# Changing a nanobody's contacts with a DUF5615 protein

The target was a DUF5615 domain-containing protein from Planctomycetota.

Target sequence: MSQLRFFLDEDVYAAVAVALRRAGVDAVSTPEAGRLGESDESQLSWATAAGRAIVTFNVAHFARLHAECLQQGRDHAGIVVSAQRPVGETLRRLLALANAIDGDRMKNRLEFLSDW

Starting nanobody, numbered sequentially along the chain: EVQLVESGGGVVQPGGSLRLSCAASGFTISDAIMYWYRQAAGIERELIASIVDPDITLYVDSVKGRFTISRDNSENTMYLQMNSLRAEDTGLYYCAKLELDYGGGTDPNVEVKDVWGQGTLVTVSS

Backbone model:
Amino acid sequence: MSQLRFFLDEDVYAAVAVALRRAGVDAVSTPEAGRLGESDESQLSWATAAGRAIVTFNVAHFARLHAECLQQGRDHAGIVVSAQRPVGETLRRLLALANAIDGDRMKNRLEFLSDW
Amino acid sequence: EVQLVESGGGVVQPGGSLRLSCAASGFTISDAIMYWYRQAAGIERELIASIVDPDITLYVDSVKGRFTISRDNSENTMYLQMNSLRAEDTGLYYCAKLELDYGGGTDPNVEVKDVWGQGTLVTVSS
């Protein structure tokens, strides 16, 4: 029943996190969390420990990380991948996703923002 | 110029209903992300509901099941239907619109701003 919460990877503009919060979705950006320069593996681990789905424009690397988690039986709180998009479109699609899928359902899922 | 004008506030007994309106000008509400906020005396404004598209709405837990956000695109007006009102619902109700300010540049320079209405007072008292 928990609302989906996001952590935005470094390549997603921080304005998206601000706008998500204005619209009622809990979101934190990499700069706000003080995590600039962290590896993708570290970012996924941190987001998972914080109960947040990670949002990233690095599709290939995070798809590989997702597959590795499945193979190794490691849980994550969700991964959302997207091609690079304008801030407004990224925001609208993330709001649609958060409206449709809660945090429990997002666990261990890879979602493509193009589907939203 | 973008403007938002709230109306429909008033005095109502606990358990009663009110419908707030937010008349928009200077933009098309169907293209916008809009919200209702409320502010009780001595407290910061709090988000209560958001609408993104006709079918995408978000509510805070304290109003779920009691409040409904909607819009009428033909009237360019957003609404907040408030049912089962409680004393703690008393406050100034503001509508707002998300504004992305690109500052004459690209997405890295985007600033998130809100355009606010003036507010309409709702008082729930026995």

All structures and outcomes here reflect a computed view of the interface, and none was measured in a laboratory.

## Step 1: Asp31 and Asp107

The binder received threonine in place of Asp31 in CDR1 and leucine in place of Asp107 in CDR3, and the predicted effect was strongly negative. Asp31 had only grazed the target's Arg92, while Asp107 had rested against the target's Tyr13. With both carboxylates gone, the nanobody could not be placed reliably. Neither change could be blamed alone, and the starting design remained the current lead.

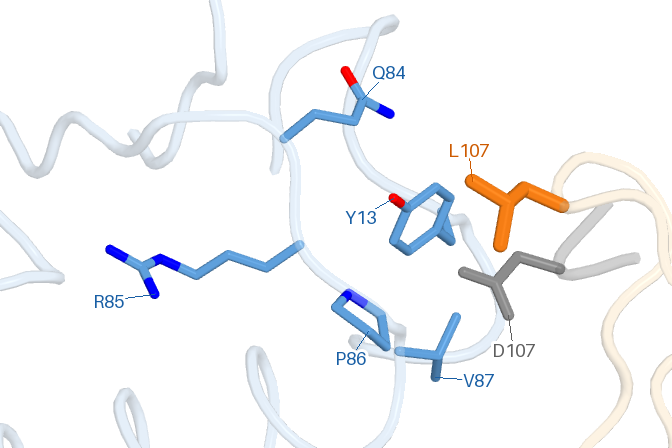
Leucine (orange) in place of the binder's Asp107 (gray), with target residues Tyr13, Gln84, Arg85, Pro86 and Val87 in blue. These views use one predicted model apiece and draw its polar contacts as dashes; the text counts only contacts that most of the models share.

## Step 2: Leu58

With phenylalanine in place of Leu58 in CDR2, the modelled interaction got stronger. Leucine had touched only Asn99 on the target, whereas the ring also reached Val25 and Leu95. The larger, flat side chain probably covered a hydrophobic patch that leucine had left open. Elsewhere, the binder's Val110 gained contact with the target's Ala15. This design became the current lead.

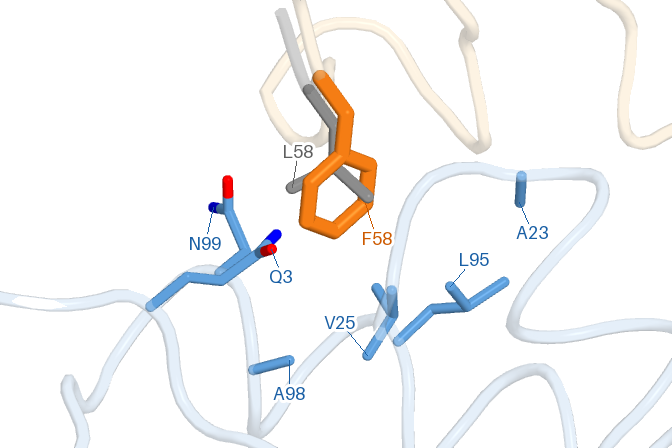
Phenylalanine in place of the binder's Leu58, with target residues including Val25, Leu95, Ala98 and Asn99.

## Step 3: Asp55

Isoleucine in place of Asp55 in CDR2 was computed to be highly unfavorable. The backbone of Asp55 had formed a hydrogen bond with the target's Asn99, but isoleucine made no lasting contact, and the binder's Ile33 also lost touch with the target's Arg92. Because the lost bond came from the backbone, the damage may have been indirect: aspartate often supports tight turns that a beta-branched residue fits poorly. Asp55 stayed.

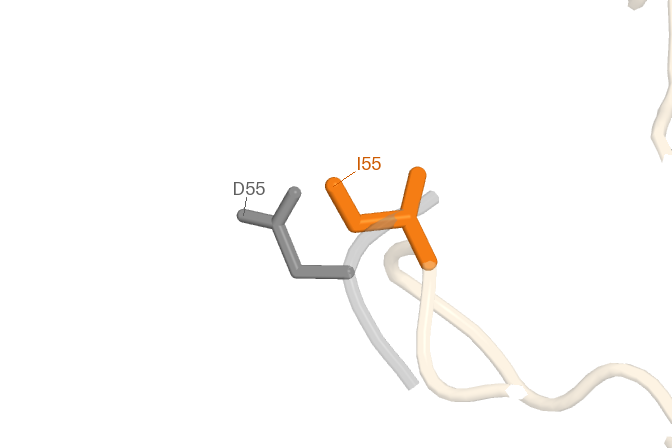
Isoleucine in place of the binder's Asp55, with no target residue near enough to be drawn.

## Step 4: Ile33

Glutamine in place of Ile33 in CDR1 made the modelled interaction much weaker. Isoleucine had lain against Leu91 and Arg92 on a target helix. The variant had no dependable binding position, so its contacts could not be read. A plausible cause was the cost of burying a polar amide where a hydrocarbon side chain had met the target's leucine. The change was dropped.

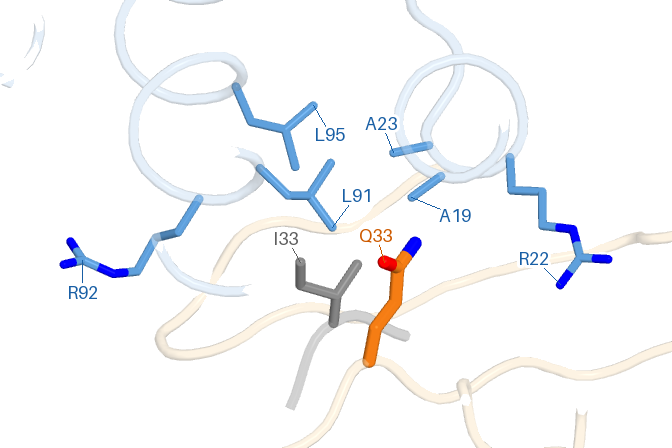
Glutamine in place of the binder's Ile33, with target residues including Leu91, Arg92 and Leu95.

## Step 5: Asp114

The predicted effect of tyrosine in place of Asp114 in CDR3 was strongly negative. Aspartate had formed a salt bridge with the target's Arg22, and after the change the arrangement of the complex was uncertain. Tyrosine is neutral and much larger, so lost charge pairing, crowding or both could have been responsible. The current lead kept Asp114.

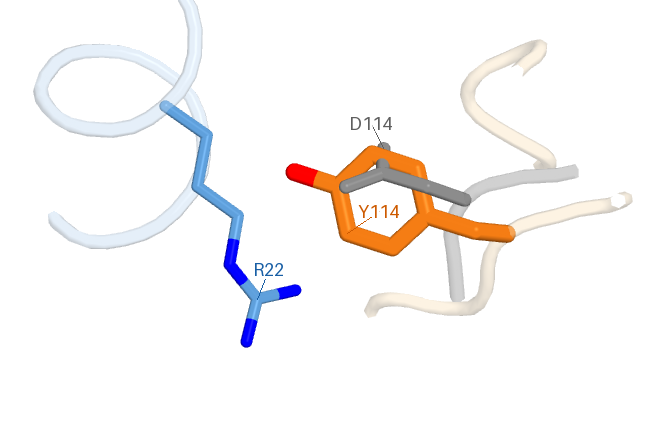
Tyrosine in place of the binder's Asp114, with the target's Arg22.

## Step 6: Leu98

With isoleucine in place of Leu98 in CDR3, the modelled interaction got far weaker. Leucine had sat against Ala19 on a target helix, while the variant could not be positioned with confidence. The two side chains have the same size and similar hydrophobicity, which pointed to shape: branching next to the backbone may have spoiled a close fit over the small alanine. Leu98 was retained.

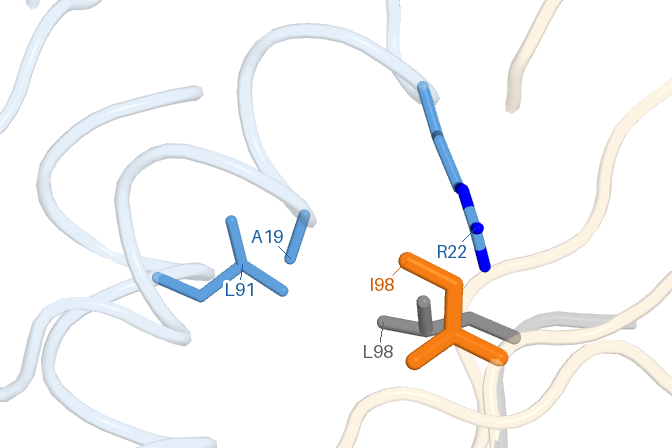
Isoleucine in place of the binder's Leu98, with target residues Ala19, Arg22 and Leu91.

## Step 7: Pro108

Tyrosine in place of Pro108 in CDR3 was computed to be favorable. Proline had contacted only the target's Tyr13. Tyrosine kept that contact, lay against the target's Asp11, and formed hydrogen bonds to the backbone of that residue and to the target's Gln84. A long aromatic side chain with a polar tip seemed to suit these target loops, which offered both a ring and hydrogen-bond partners. Tyr108 joined Phe58 in the current lead.

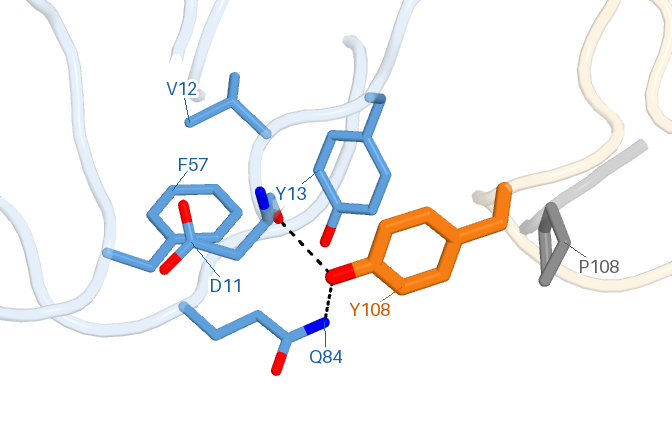
Tyrosine in place of the binder's Pro108, with target residues including Asp11, Tyr13 and Gln84.

## Step 8: Tyr35

Tryptophan in place of Tyr35 in CDR1 had a large negative predicted effect. Tyrosine had fitted against the target's Arg22 and Ala23, and no trustworthy complex emerged with tryptophan. The double ring may have been too wide for the space beside this helix, although the missing hydroxyl could also have mattered. Tyr35 stayed.

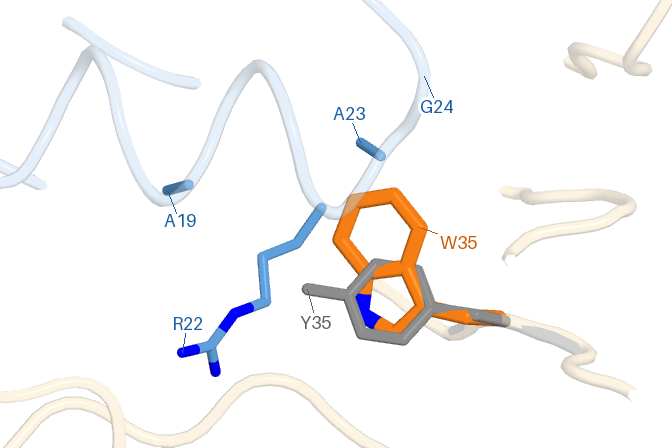
Tryptophan in place of the binder's Tyr35, overlaid on the earlier design's pose, with target residues Ala19, Arg22, Ala23 and Gly24.

## Step 9: Leu100

Phenylalanine in place of Leu100 in CDR3 made the modelled interaction weaker. Leucine had touched the target's Val87, and the ring extended to its Ala19 and Leu91 as well. The binder's Tyr102 also met the target's Val87, but the binder's Val110 lost the target's Ala15. The extra bulk may have displaced well-fitted neighbors, a cost that the wider contact did not repay. The change was not kept.

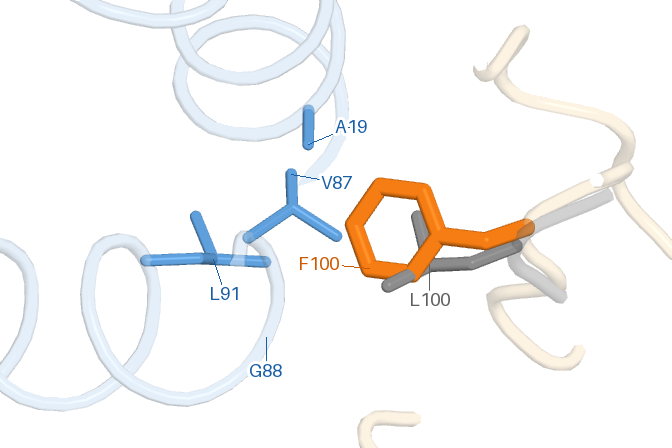
Phenylalanine in place of the binder's Leu100, with target residues Ala19, Val87, Gly88 and Leu91.

## Step 10: Asp107

Asparagine in place of Asp107 in CDR3 was computed to be unfavorable. Like aspartate, it lay against the target's Tyr13 and Val87, and it added a hydrogen bond to the backbone of Val87. Next door, however, the binder's Tyr108 lost its hydrogen bond to the backbone of the target's Asp11. That exchange, or the removal of the negative charge, may have caused the decline. The current lead was unchanged.

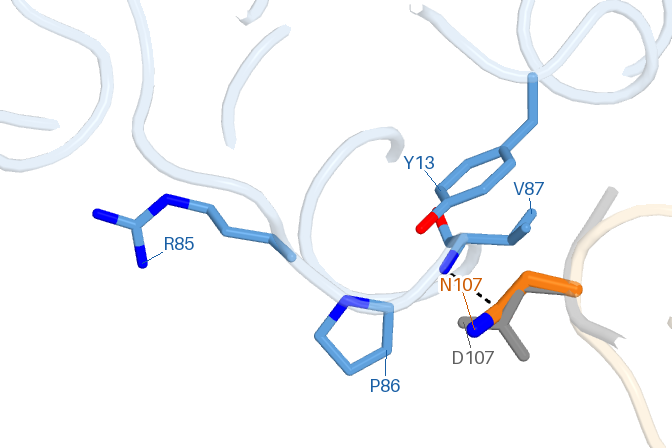
Asparagine in place of the binder's Asp107, with target residues Tyr13, Arg85, Pro86 and Val87.

## Step 11: Ile29 and Ile56

The binder received valine in place of Ile29 in CDR1 and valine in place of Ile56 in CDR2, and the predicted effect was positive. Position 29 had no persistent target contact before or after, and Val56 touched the target's Ala96 and Asn99 just as isoleucine had. The new feature was a hydrogen bond from the backbone of the binder's Thr57 to that Asn99. A shorter side chain at 56 may have let CDR2 settle against the helix, but an internal effect of Val29 could not be excluded. Both changes entered the current lead.

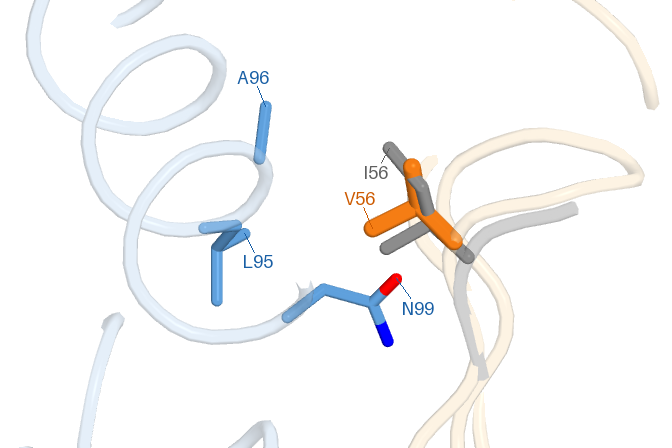
Valine in place of the binder's Ile56, with target residues Leu95, Ala96 and Asn99.

## Step 12: Val110

With leucine in place of Val110 in CDR3, the modelled interaction got weaker. Both side chains touched the target's Ala15 and Val87, so the visible losses lay elsewhere. The binder's Asp107 lost a hydrogen bond that it had by then formed to the backbone of Val87, and the binder's Tyr108 came away from the target's Asp11, losing that hydrogen bond too. The longer side chain probably nudged the loop out of position. Val110 was kept.

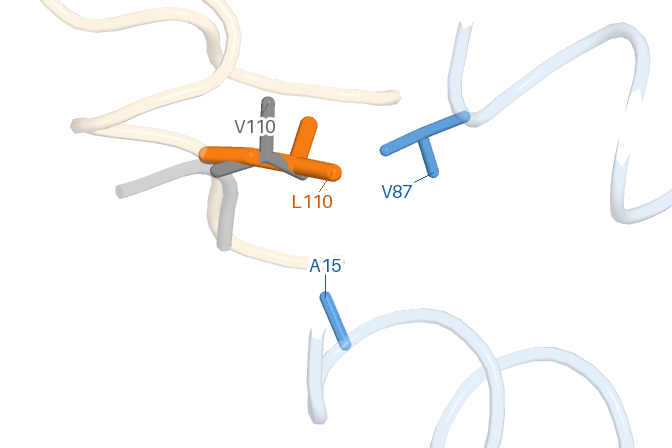
Leucine in place of the binder's Val110, with target residues Ala15 and Val87.

## Step 13: Leu100

Valine in place of Leu100 in CDR3 was computed to be very unfavorable. Leucine had leaned on the target's Val87, whereas the valine variant found no convincing placement. Since phenylalanine had also done worse, this position appeared to need an intermediate size and shape, with valine too short or branched too early and the ring too bulky. Leu100 remained.

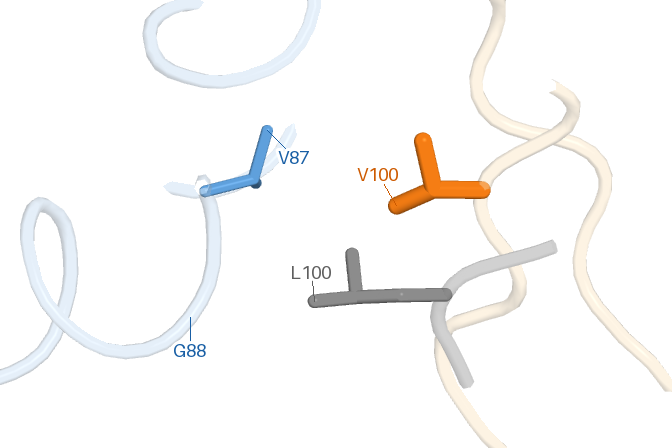
Valine in place of the binder's Leu100, with target residues Val87 and Gly88.

## Step 14: Val52

The predicted effect of leucine in place of Val52 in CDR2 was negative. Either residue contacted the target's Arg92 and Leu95, so the local contacts did not explain the result. Over in CDR3, Tyr108 no longer rested against the target's Asp11, perhaps because the added length shifted how the nanobody sat. The change was discarded.

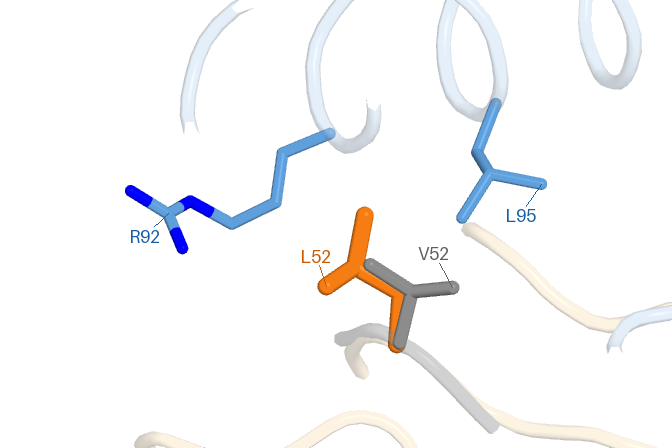
Leucine in place of the binder's Val52, with target residues Arg92 and Leu95.

## Step 15: Val56 and Tyr108

Threonine in place of Val56 in CDR2, together with alanine in place of Tyr108 in CDR3, made the modelled interaction much weaker. On the target, threonine kept Asn99 but exchanged Ala96 for Leu95, and the backbone hydrogen bond to Asn99 moved from the binder's Thr57 to its Asp55. Alanine only brushed the target's Tyr13 and gave up the links to its Asp11 and Gln84. Removing the tyrosine was a plausible source of harm, but the two changes were not tested separately. Neither was carried forward.

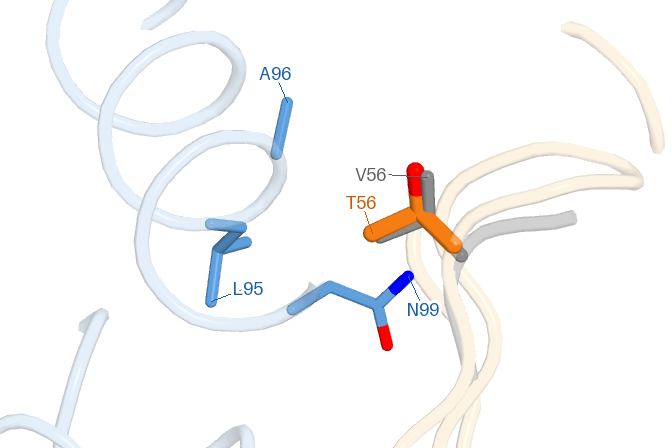
Threonine in place of the binder's Val56, with target residues Leu95, Ala96 and Asn99.

## Step 16: Phe58

Leucine in place of Phe58, the original residue at this CDR2 position, was computed to be unfavorable. The ring had spanned the target's Val25, Leu95, Ala98 and Asn99, of which leucine reached only Asn99. The binder's Thr57 also lost its hydrogen bond to that residue, and the binder's Tyr108 lost its close fit against the target's Asp11. This reversal supported the reading of step 2 in a different sequence background, and Phe58 stayed.

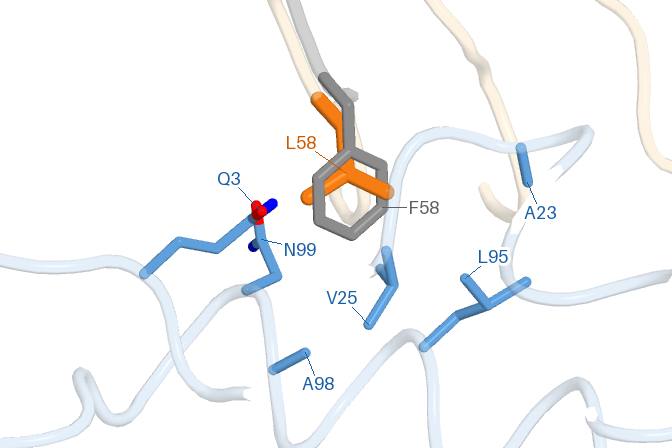
Leucine in place of the binder's Phe58, with target residues including Val25, Leu95, Ala98 and Asn99.

## Step 17: Asp107

Proline in place of Asp107 in CDR3 had a negative predicted effect. Aspartate had touched the target's Tyr13 and Val87 and formed a hydrogen bond to the latter's backbone. Proline held no stable contact, and the binder's Tyr108 lost its hold on the target's Asp11 and Tyr13. Proline restricts the backbone and has no amide hydrogen to donate, so it probably reshaped this stretch of the loop. Asp107 was retained.

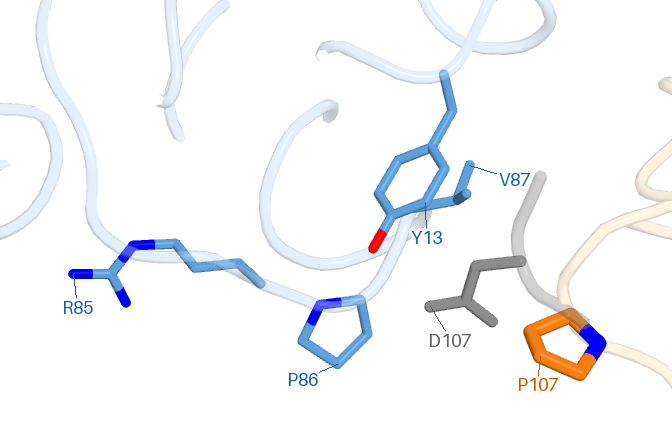
Proline in place of the binder's Asp107, with target residues Tyr13, Arg85, Pro86 and Val87.

## The resulting design and what the target wanted

The best design was the one from step 11, carrying Val29, Val56, Phe58 and Tyr108. Its modelled interaction was far stronger than that of the starting nanobody, and its interface was predicted with confidence.

Final sequence: EVQLVESGGGVVQPGGSLRLSCAASGFTVSDAIMYWYRQAAGIERELIASIVDPDVTFYVDSVKGRFTISRDNSENTMYLQMNSLRAEDTGLYYCAKLELDYGGGTDYNVEVKDVWGQGTLVTVSS

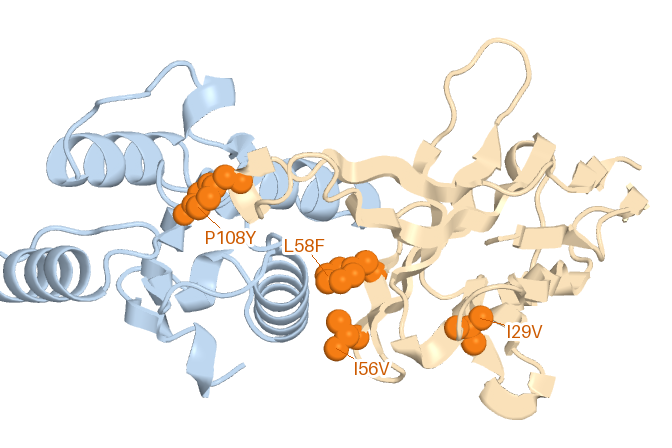
The whole final complex, with the target in pale blue, the binder in pale orange and the side chains that differ from the start as orange spheres.

The predictions favored two aromatic residues on the binder: phenylalanine at 58, covering the target's patch around Val25, Leu95 and Ala98, and tyrosine at 108, meeting the target's Tyr13 while forming hydrogen bonds with its Asp11 and Gln84. Against the target's helices they favored closely fitted, largely hydrophobic side chains, namely Ile33, Tyr35, Val52, Leu98, Leu100 and Val110. The valines at 29 and 56 were supported only as a pair.

They also favored keeping the binder's aspartates at 114, for the salt bridge with the target's Arg22, and at 55 and 107, where loop shape may have mattered. The final model included a further salt bridge from the binder's Asp53 to the target's Arg92, and contact from the binder's Val112 to the target's Ala15, Val18 and Ala19, but neither binder position was tested.

The changes to avoid, by these predictions, were extra bulk at binder positions 35, 52, 100 and 110, beta-branched replacements at 55, 98 and 100, a polar amide at 33, and the neutral replacements tried at 107 and 114. On this target, the predictions favored added contact when the neighboring contacts survived it.